Designing a minibinder against a proline racemase family protein

Target, a proline racemase family protein from Amycolatopsis acididurans: MRSRLQYSVIDAHSAGAPARVVVAGAPRVSGATMAEIRATYEREHDDVRKFLMYEPRGFSEMCGSILMPPCDSRADFGIVFIETGGWMTMCGAGTIGAATVVVETGMVAAVEPVTTVTFDTPAGLVVAEVEVANGAVQGVTIENVPSFLYQADLAVEVPGHGTVSVDIAYGGNFYAIAPVSAFGLSVIPEHTAQLAEAARRVRDAVNKAVTVEHPTEGPAGPIPLVILAEDEPESDGAYRN

Starting binder, 65 residues: RRFFLATIFKDDDSYDAEDVDIDPEKGEITIYYYYVDEDGEESYYKATITYDKDTGEIDSELEEL

Here is the predicted structure of the unmutated complex.
Amino acid sequence: MRSRLQYSVIDAHSAGAPARVVVAGAPRVSGATMAEIRATYEREHDDVRKFLMYEPRGFSEMCGSILMPPCDSRADFGIVFIETGGWMTMCGAGTIGAATVVVETGMVAAVEPVTTVTFDTPAGLVVAEVEVANGAVQGVTIENVPSFLYQADLAVEVPGHGTVSVDIAYGGNFYAIAPVSAFGLSVIPEHTAQLAEAARRVRDAVNKAVTVEHPTEGPAGPIPLVILAEDEPESDGAYRN
Amino acid sequence: RRFFLATIFKDDDSYDAEDVDIDPEKGEITIYYYYVDEDGEESYYKATITYDKDTGEIDSELEEL
């Protein structure tokens, strides 16, 4: 008889972020879609995320993922993403890490020069093209999920900062975009703590004001990401607690 | 640069793999690790992870060696 109180994980390092792939031990959750499964994990098993992703076992830059059977028979695996901040609908680094793991371990038979792995994610189907040479993974390319503007110019009351105009967009996860100037800040290292606090307040305020739902994938949960943007067209990083 | 590290997390403890055996033909991953108790005694374990490509099921078994 085997213990069901353990997690078997394979950590992979890719360009950008380390990825933790839970290959066994996570609670089994039923659902008709991966979005529903993610929502149930968030509601009923948030202790799994905290156990795996918080220090000392994890850390804030790590992307975690849980492999499971897909809901959509067109996929090879179901996958749910975890980070210190929450249960994500999509993670590019997590998908790249998972694709690498399943090919290198032989869960998917390697085909040279490219092995295709399809994941059923809470954001929809994601196809990973895994480059294989001499029996080893050389790289992984994923197809972008569709992105769109969900809502523009939402007026949100942010404690300590008054009314802030926020856009909500989707690109695998929902995220809020707010002008950094609304907080009297610039994107510079001296403002890091203030930027992190402003981003957290925007996230909390937006989530009180709206509930988002993907038009075809269904429930998405609270908005997990905030971008504080400057006047330039360049995307700036956002802090999440 | 490390691409893979296999780890078993159980309760508040973690056990890094001493060795990992992969058999792609069987769809089987075997993780070998040891546990050191408070008396300094080592116990050796084998976790076997199997993947069923027809159902998508992933199962694990733990055995003390």

The target site includes a strand running from Y7 to S14, helix residues F51, L52, E104 and T105, and loops around D76 and G106. All structures and binding effects described here are computed, not measured. Edited residues belong to the binder, and the partners they contact belong to the target.

Q: The starting binder, our first working design, has no reliable pose to read contacts from. Would skipping A6->T, I8->F and G27->A mean missing a better binder?

A: No, predicted binding is about the same. This mutant also lacks a clear pose and is set aside.

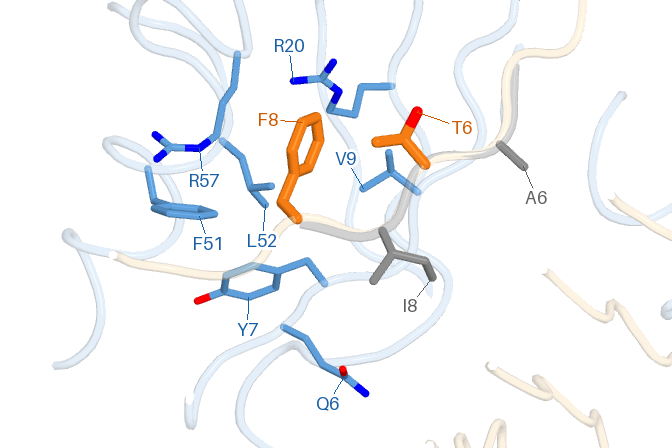
I8->F and A6->T near target Y7, V9 and F51, with old side chains gray, new ones orange and target residues blue. Here and below, any dashes link polar atoms that lie close in one sampled model; the discussion ignores those that don't recur across predictions.

Q: Could R2->Y, at a loop position with no assignable contacts, give a tighter hold?

A: No, the predicted hold stays similar and the pose remains uncertain. R2 stays.

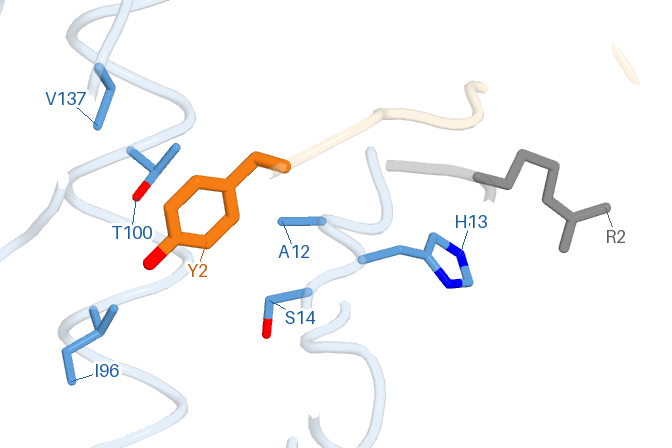
R2->Y near target H13, S14 and V137, with the old binder overlaid on the new pose.

Q: Estimate whether F3->Y and F4->M in strand 1, with S60->E in strand 6, improve, impair or maintain binding. None has a defined partner beforehand.

A: They likely improve it, and this becomes the working design. A pose emerges: Y3 pairs backbones with target H13, M4 rests against I10, V101 and E104, and E60 hydrogen-bonds to S8 and touches A24. Strand pairing may anchor the binder, but no single edit can be credited.

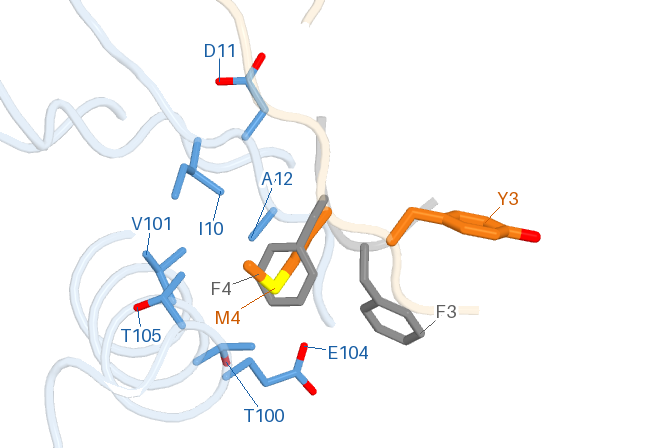
F4->M and F3->Y near target I10, V101 and E104.

Q: G56 only grazes target M68, P69, P70 and D76. Can I order G56->K without worrying about losing binding?

A: Yes, binding is predicted to improve, and the edit is kept. K56 lies against P70 and hydrogen-bonds to the A75 backbone, while binder F9 and I58 gain packing against Y7 and M68, respectively. Lysine probably supplies reach that glycine lacks, plus positive charge near acidic D76.

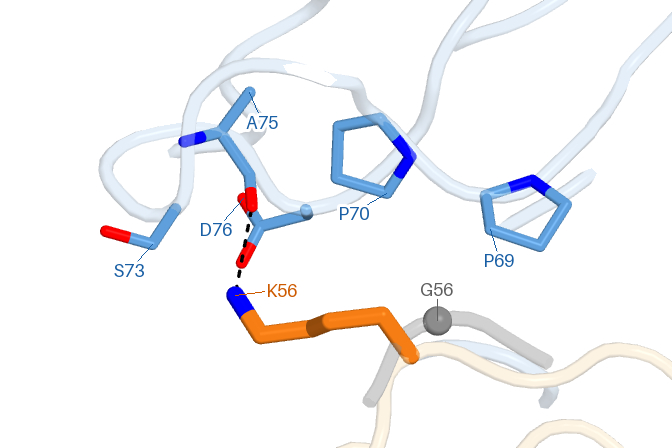
G56->K near target P70, A75 and D76.

Q: M4 touches target I10, A12, V101 and E104, while binder R1, Y45 and K53 have no lasting partners. Would dropping R1->S, M4->T, Y45->M and K53->R mean missing a better binder?

A: Yes, predicted binding improves, and all four carry forward. R53 hydrogen-bonds to the G106 and M107 backbones and touches A109. T4 retains only I10, S1 makes glancing contacts, and M45 has no steady ones. Binder K56 trades its A75 bond for a salt bridge with D76. Arginine's several hydrogen-bond donors plausibly suit the target loop, though its effect is not isolated.

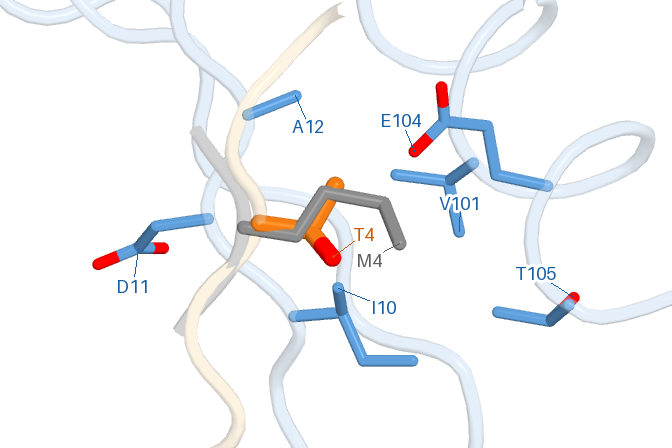
M4->T near target I10, A12 and E104.

Q: D12 brushes target R57, Y33 hydrogen-bonds to Q6, and E60 contacts S8 and A24. Could D12->S, Y33->A and E60->D tighten the hold?

A: No, the predicted hold is far looser, and the edits are discarded. A33 loses Q6, which D60 now bonds in place of S8. The pose shifts, and binder L5 and T7 lose their backbone bonds to D11 and V9. That disrupted pairing may explain the drop.

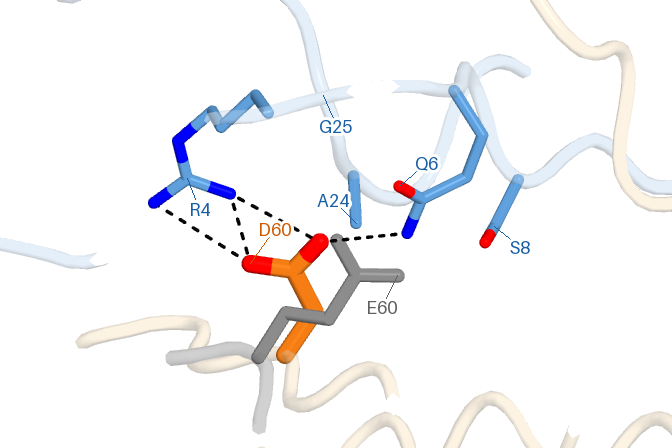
E60->D near target Q6, S8 and A24.

Q: T7 pairs with target V9, I8 touches Q6 and S8, and P24 touches G106. Do T7->M, I8->F and P24->Y improve, impair or maintain binding?

A: They likely impair it greatly, so the working design stands. M7 loses the V9 pairing and Y24 moves to T105. F8 takes over binder F9's backbone bond to Y7 and meets V9, R20 and R57, suggesting that the strand slips out of register.

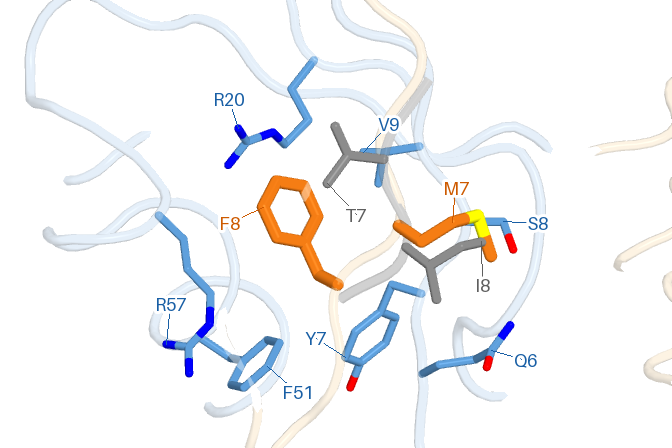
I8->F and T7->M near target Y7, V9 and R20.

Q: S1 skims target E104, A136 and V137, L5 pairs with D11, and E60 contacts S8 and A24. Can I order S1->N, L5->F and E60->V without losing binding?

A: Yes, predicted binding holds steady, though the mutant is not adopted. N1 grazes H13 and F5 keeps the pairing. V60 keeps A24 and swaps the S8 bond for a backbone bond to target R2. Binder I49 gains S8 and A24, perhaps compensating.

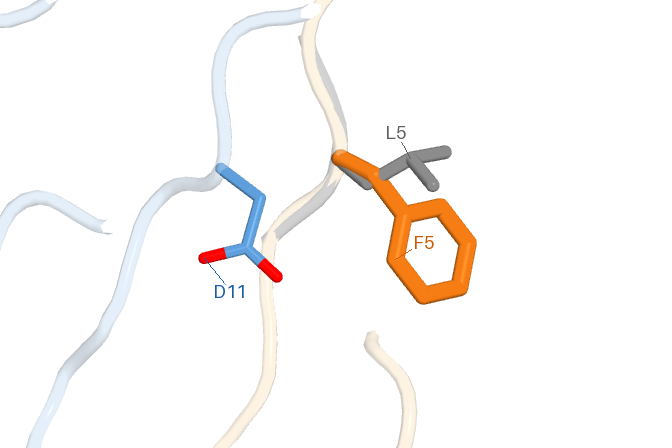
L5->F beside target D11.

Q: L5 pairs with target D11, K10 leans on Q6, and R53 grips the G106 loop. Would leaving out L5->M, K10->E and R53->E cost me a better binder?

A: No, drop them; predicted binding declines. M5 preserves the pairing, but E10 only skims target L5 and Q6, and E53 releases the loop. Glutamate cannot donate hydrogen bonds to backbone carbonyls, which may contribute.

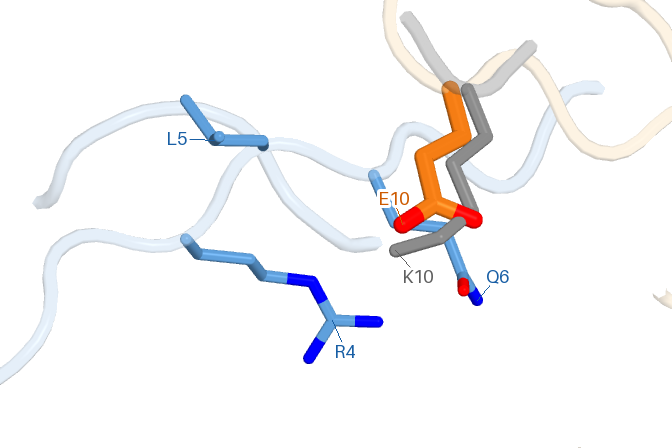
K10->E near target R4, L5 and Q6.

Q: T4 touches target I10, K10 touches Q6, and E60 contacts S8 and A24. Could T4->K, K10->W and E60->T give a tighter hold?

A: No, the modelled hold is looser, and none is kept. K4 adds a salt bridge with E104, but W10 leaves Q6 for M1, and T60 loses S8 and scarcely reaches A24. The losses apparently outweigh the new charge pair.

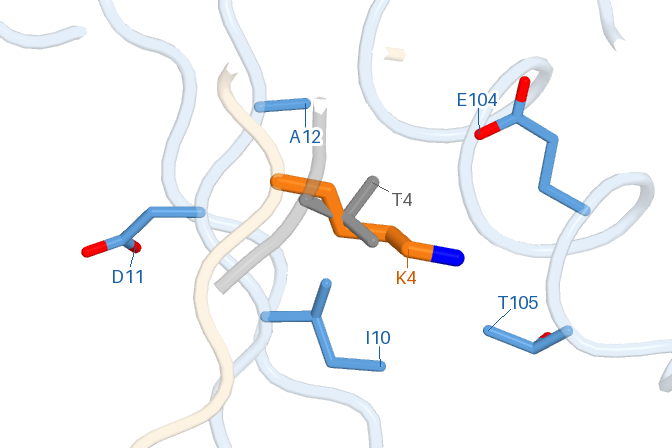
T4->K near target I10 and E104.

Q: R2 touches target S14, and E57 forms a salt bridge with R28. Binder F9 pairs with Y7 and nestles among V9, R20, F51, L52 and R57. Estimate the effect of R2->I, F9->S and E57->L.

A: They likely impair binding and are left behind. I2 moves to E104, L57 loses the salt bridge, and S9 makes only faint contacts. The pose shifts and the strand pairing changes. Serine is probably too small and polar to replace the ring.

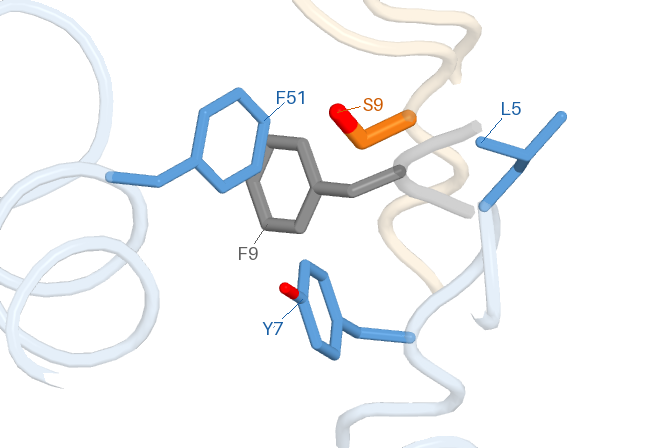
F9->S near target L5, Y7 and F51, with the old binder overlaid on the new pose.

Q: R2 touches target S14, L5 pairs with D11, and I22 touches T105. Can I order R2->N, L5->F and I22->L without risking binding?

A: Yes, binding is expected to improve, and this becomes the working design. All three keep their partners, F5 adds packing against H13, and binder R53 gains V108. The ring contact may help, but L5->F brings no gain in its earlier combination, so the credit is uncertain.

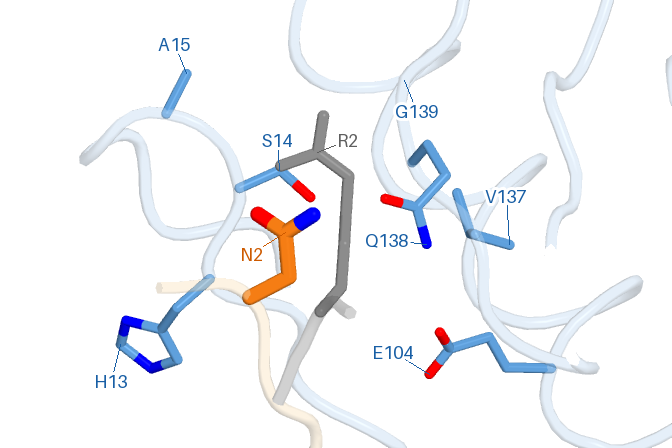
R2->N near target H13, S14 and A15.

Q: I8 rests against target Q6 and S8. I'm tempted to drop I8->W from the panel. Would I miss a better binder?

A: No, predicted binding is about the same, so I8 stays. W8 hydrogen-bonds to Q6, but binder K10 and Y33 lose their contacts with it. Gains and losses seem to cancel.

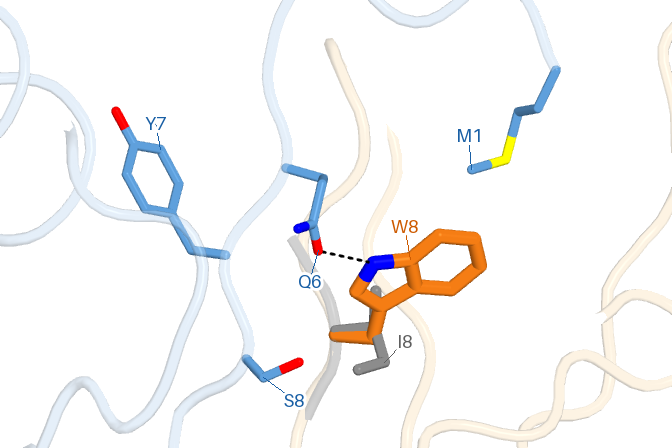
I8->W near target Q6 and S8.

Q: N2 touches target S14, R53 holds the G106 loop, and K56 contacts P70 and D76. Could N2->Y, R53->D and K56->L tighten the hold?

A: No, the computed hold is much looser, and the working design stands. Y2 gains broad packing, including I96, T100 and V137, but D53 loses the loop and L56, now against P69, has no salt bridge. Removing two positive side chains near acidic D76 probably costs more than tyrosine adds.

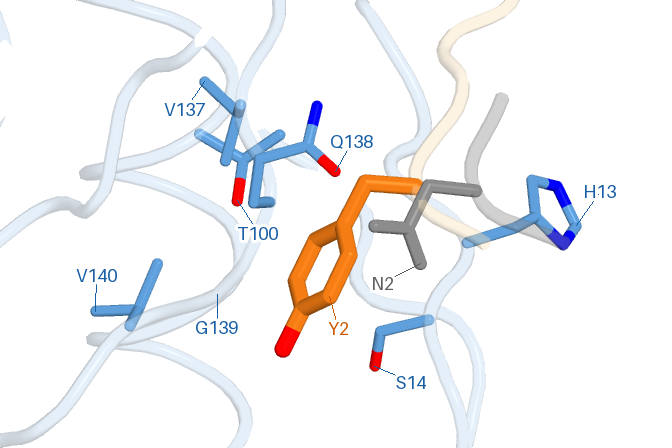
N2->Y near target S14, T100 and V137.

Q: N2 touches target S14, T4 touches I10 and A12, T7 pairs with V9, and R53 holds the G106 loop. Do N2->R, T4->F, T7->V and R53->P improve, impair or maintain binding?

A: They likely impair it severely and are not kept. No reliable pose remains, so contacts cannot show why. Proline lacks arginine's hydrogen-bond donors, and F4, also present in the starting binder, may crowd the interface.

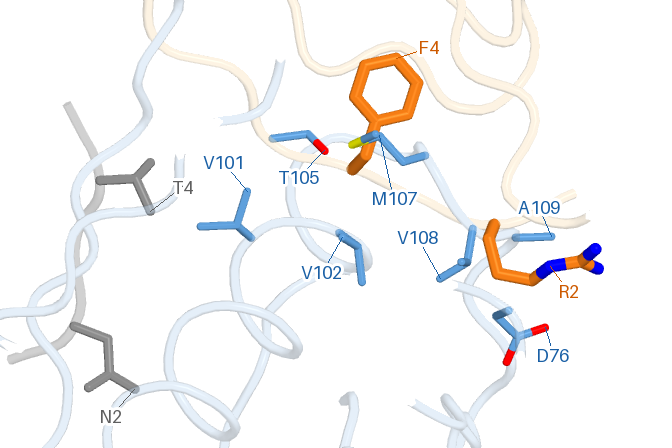
N2->R and T4->F, overlaid on the earlier design's pose, with target V101, T105 and M107.

Q: F5 contacts target D11 and H13, I58 sits against L67, M68 and F77, and P24 touches G106. Binder E60 now forms a salt bridge with R4 besides contacting S8 and A24. Can I order F5->W, P24->Y, I58->Q and E60->I without losing binding?

A: No, predicted binding drops, so the working design stays. W5 keeps D11 but loses H13, Y24 adds T105, and I60 retains only A24. Q58 bonds to the V23 and L67 backbones but loses M68 and F77. A polar amide may suit that hydrophobic patch poorly.

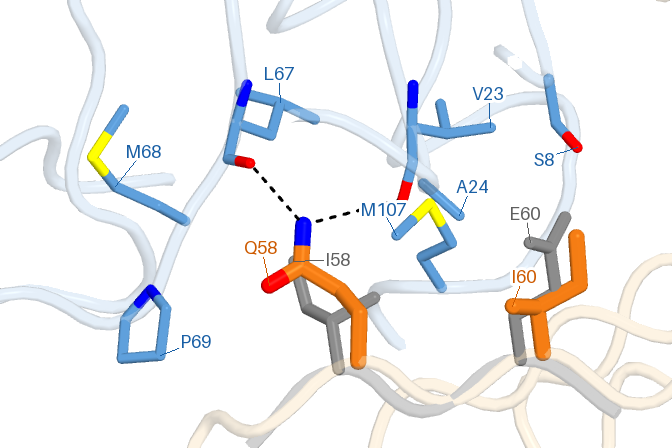
I58->Q and E60->I near target S8, A24, L67 and M68.

The best design is the mutant that adds R2->N, L5->F and I22->L to the earlier retained edits, and it is predicted to bind far better than the start: SNYTFATIFKDDDSYDAEDVDLDPEKGEITIYYYYVDEDGEESYMKATITYDRDTKEIDEELEEL

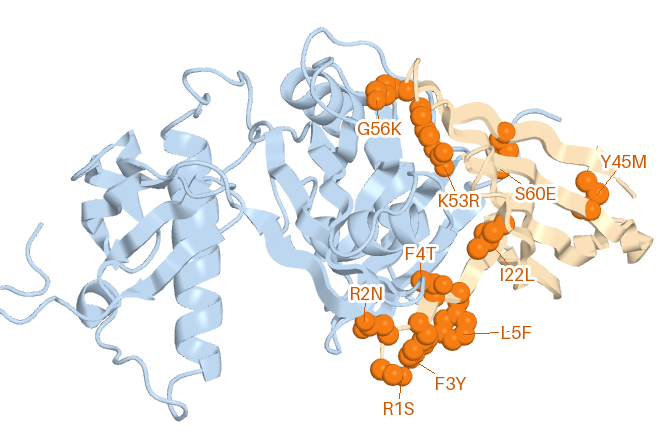
The final complex, with the target pale blue, the binder pale orange and side chains that differ from the start as orange spheres.

The predictions favor a binder whose first strand pairs with the target's, through the backbones of binder positions 3, 5, 7 and 9 against target H13, D11, V9 and Y7. Along that strand they favor phenylalanine at 9 to reach target F51 and L52, a modest uncharged side chain at 4, and possibly phenylalanine at 5 against H13.

Elsewhere they favor arginine at 53 for the target's G106 loop, lysine at 56 beside D76, and a hydrophobic residue at 58. Only the lysine's benefit is shown by a lone edit. Glutamate fits at 60, although valine is tolerated in one combination. They disfavor mutants that put an acid or proline at 53, shrink F9 or disturb the strand pairing, even when new contacts appear elsewhere.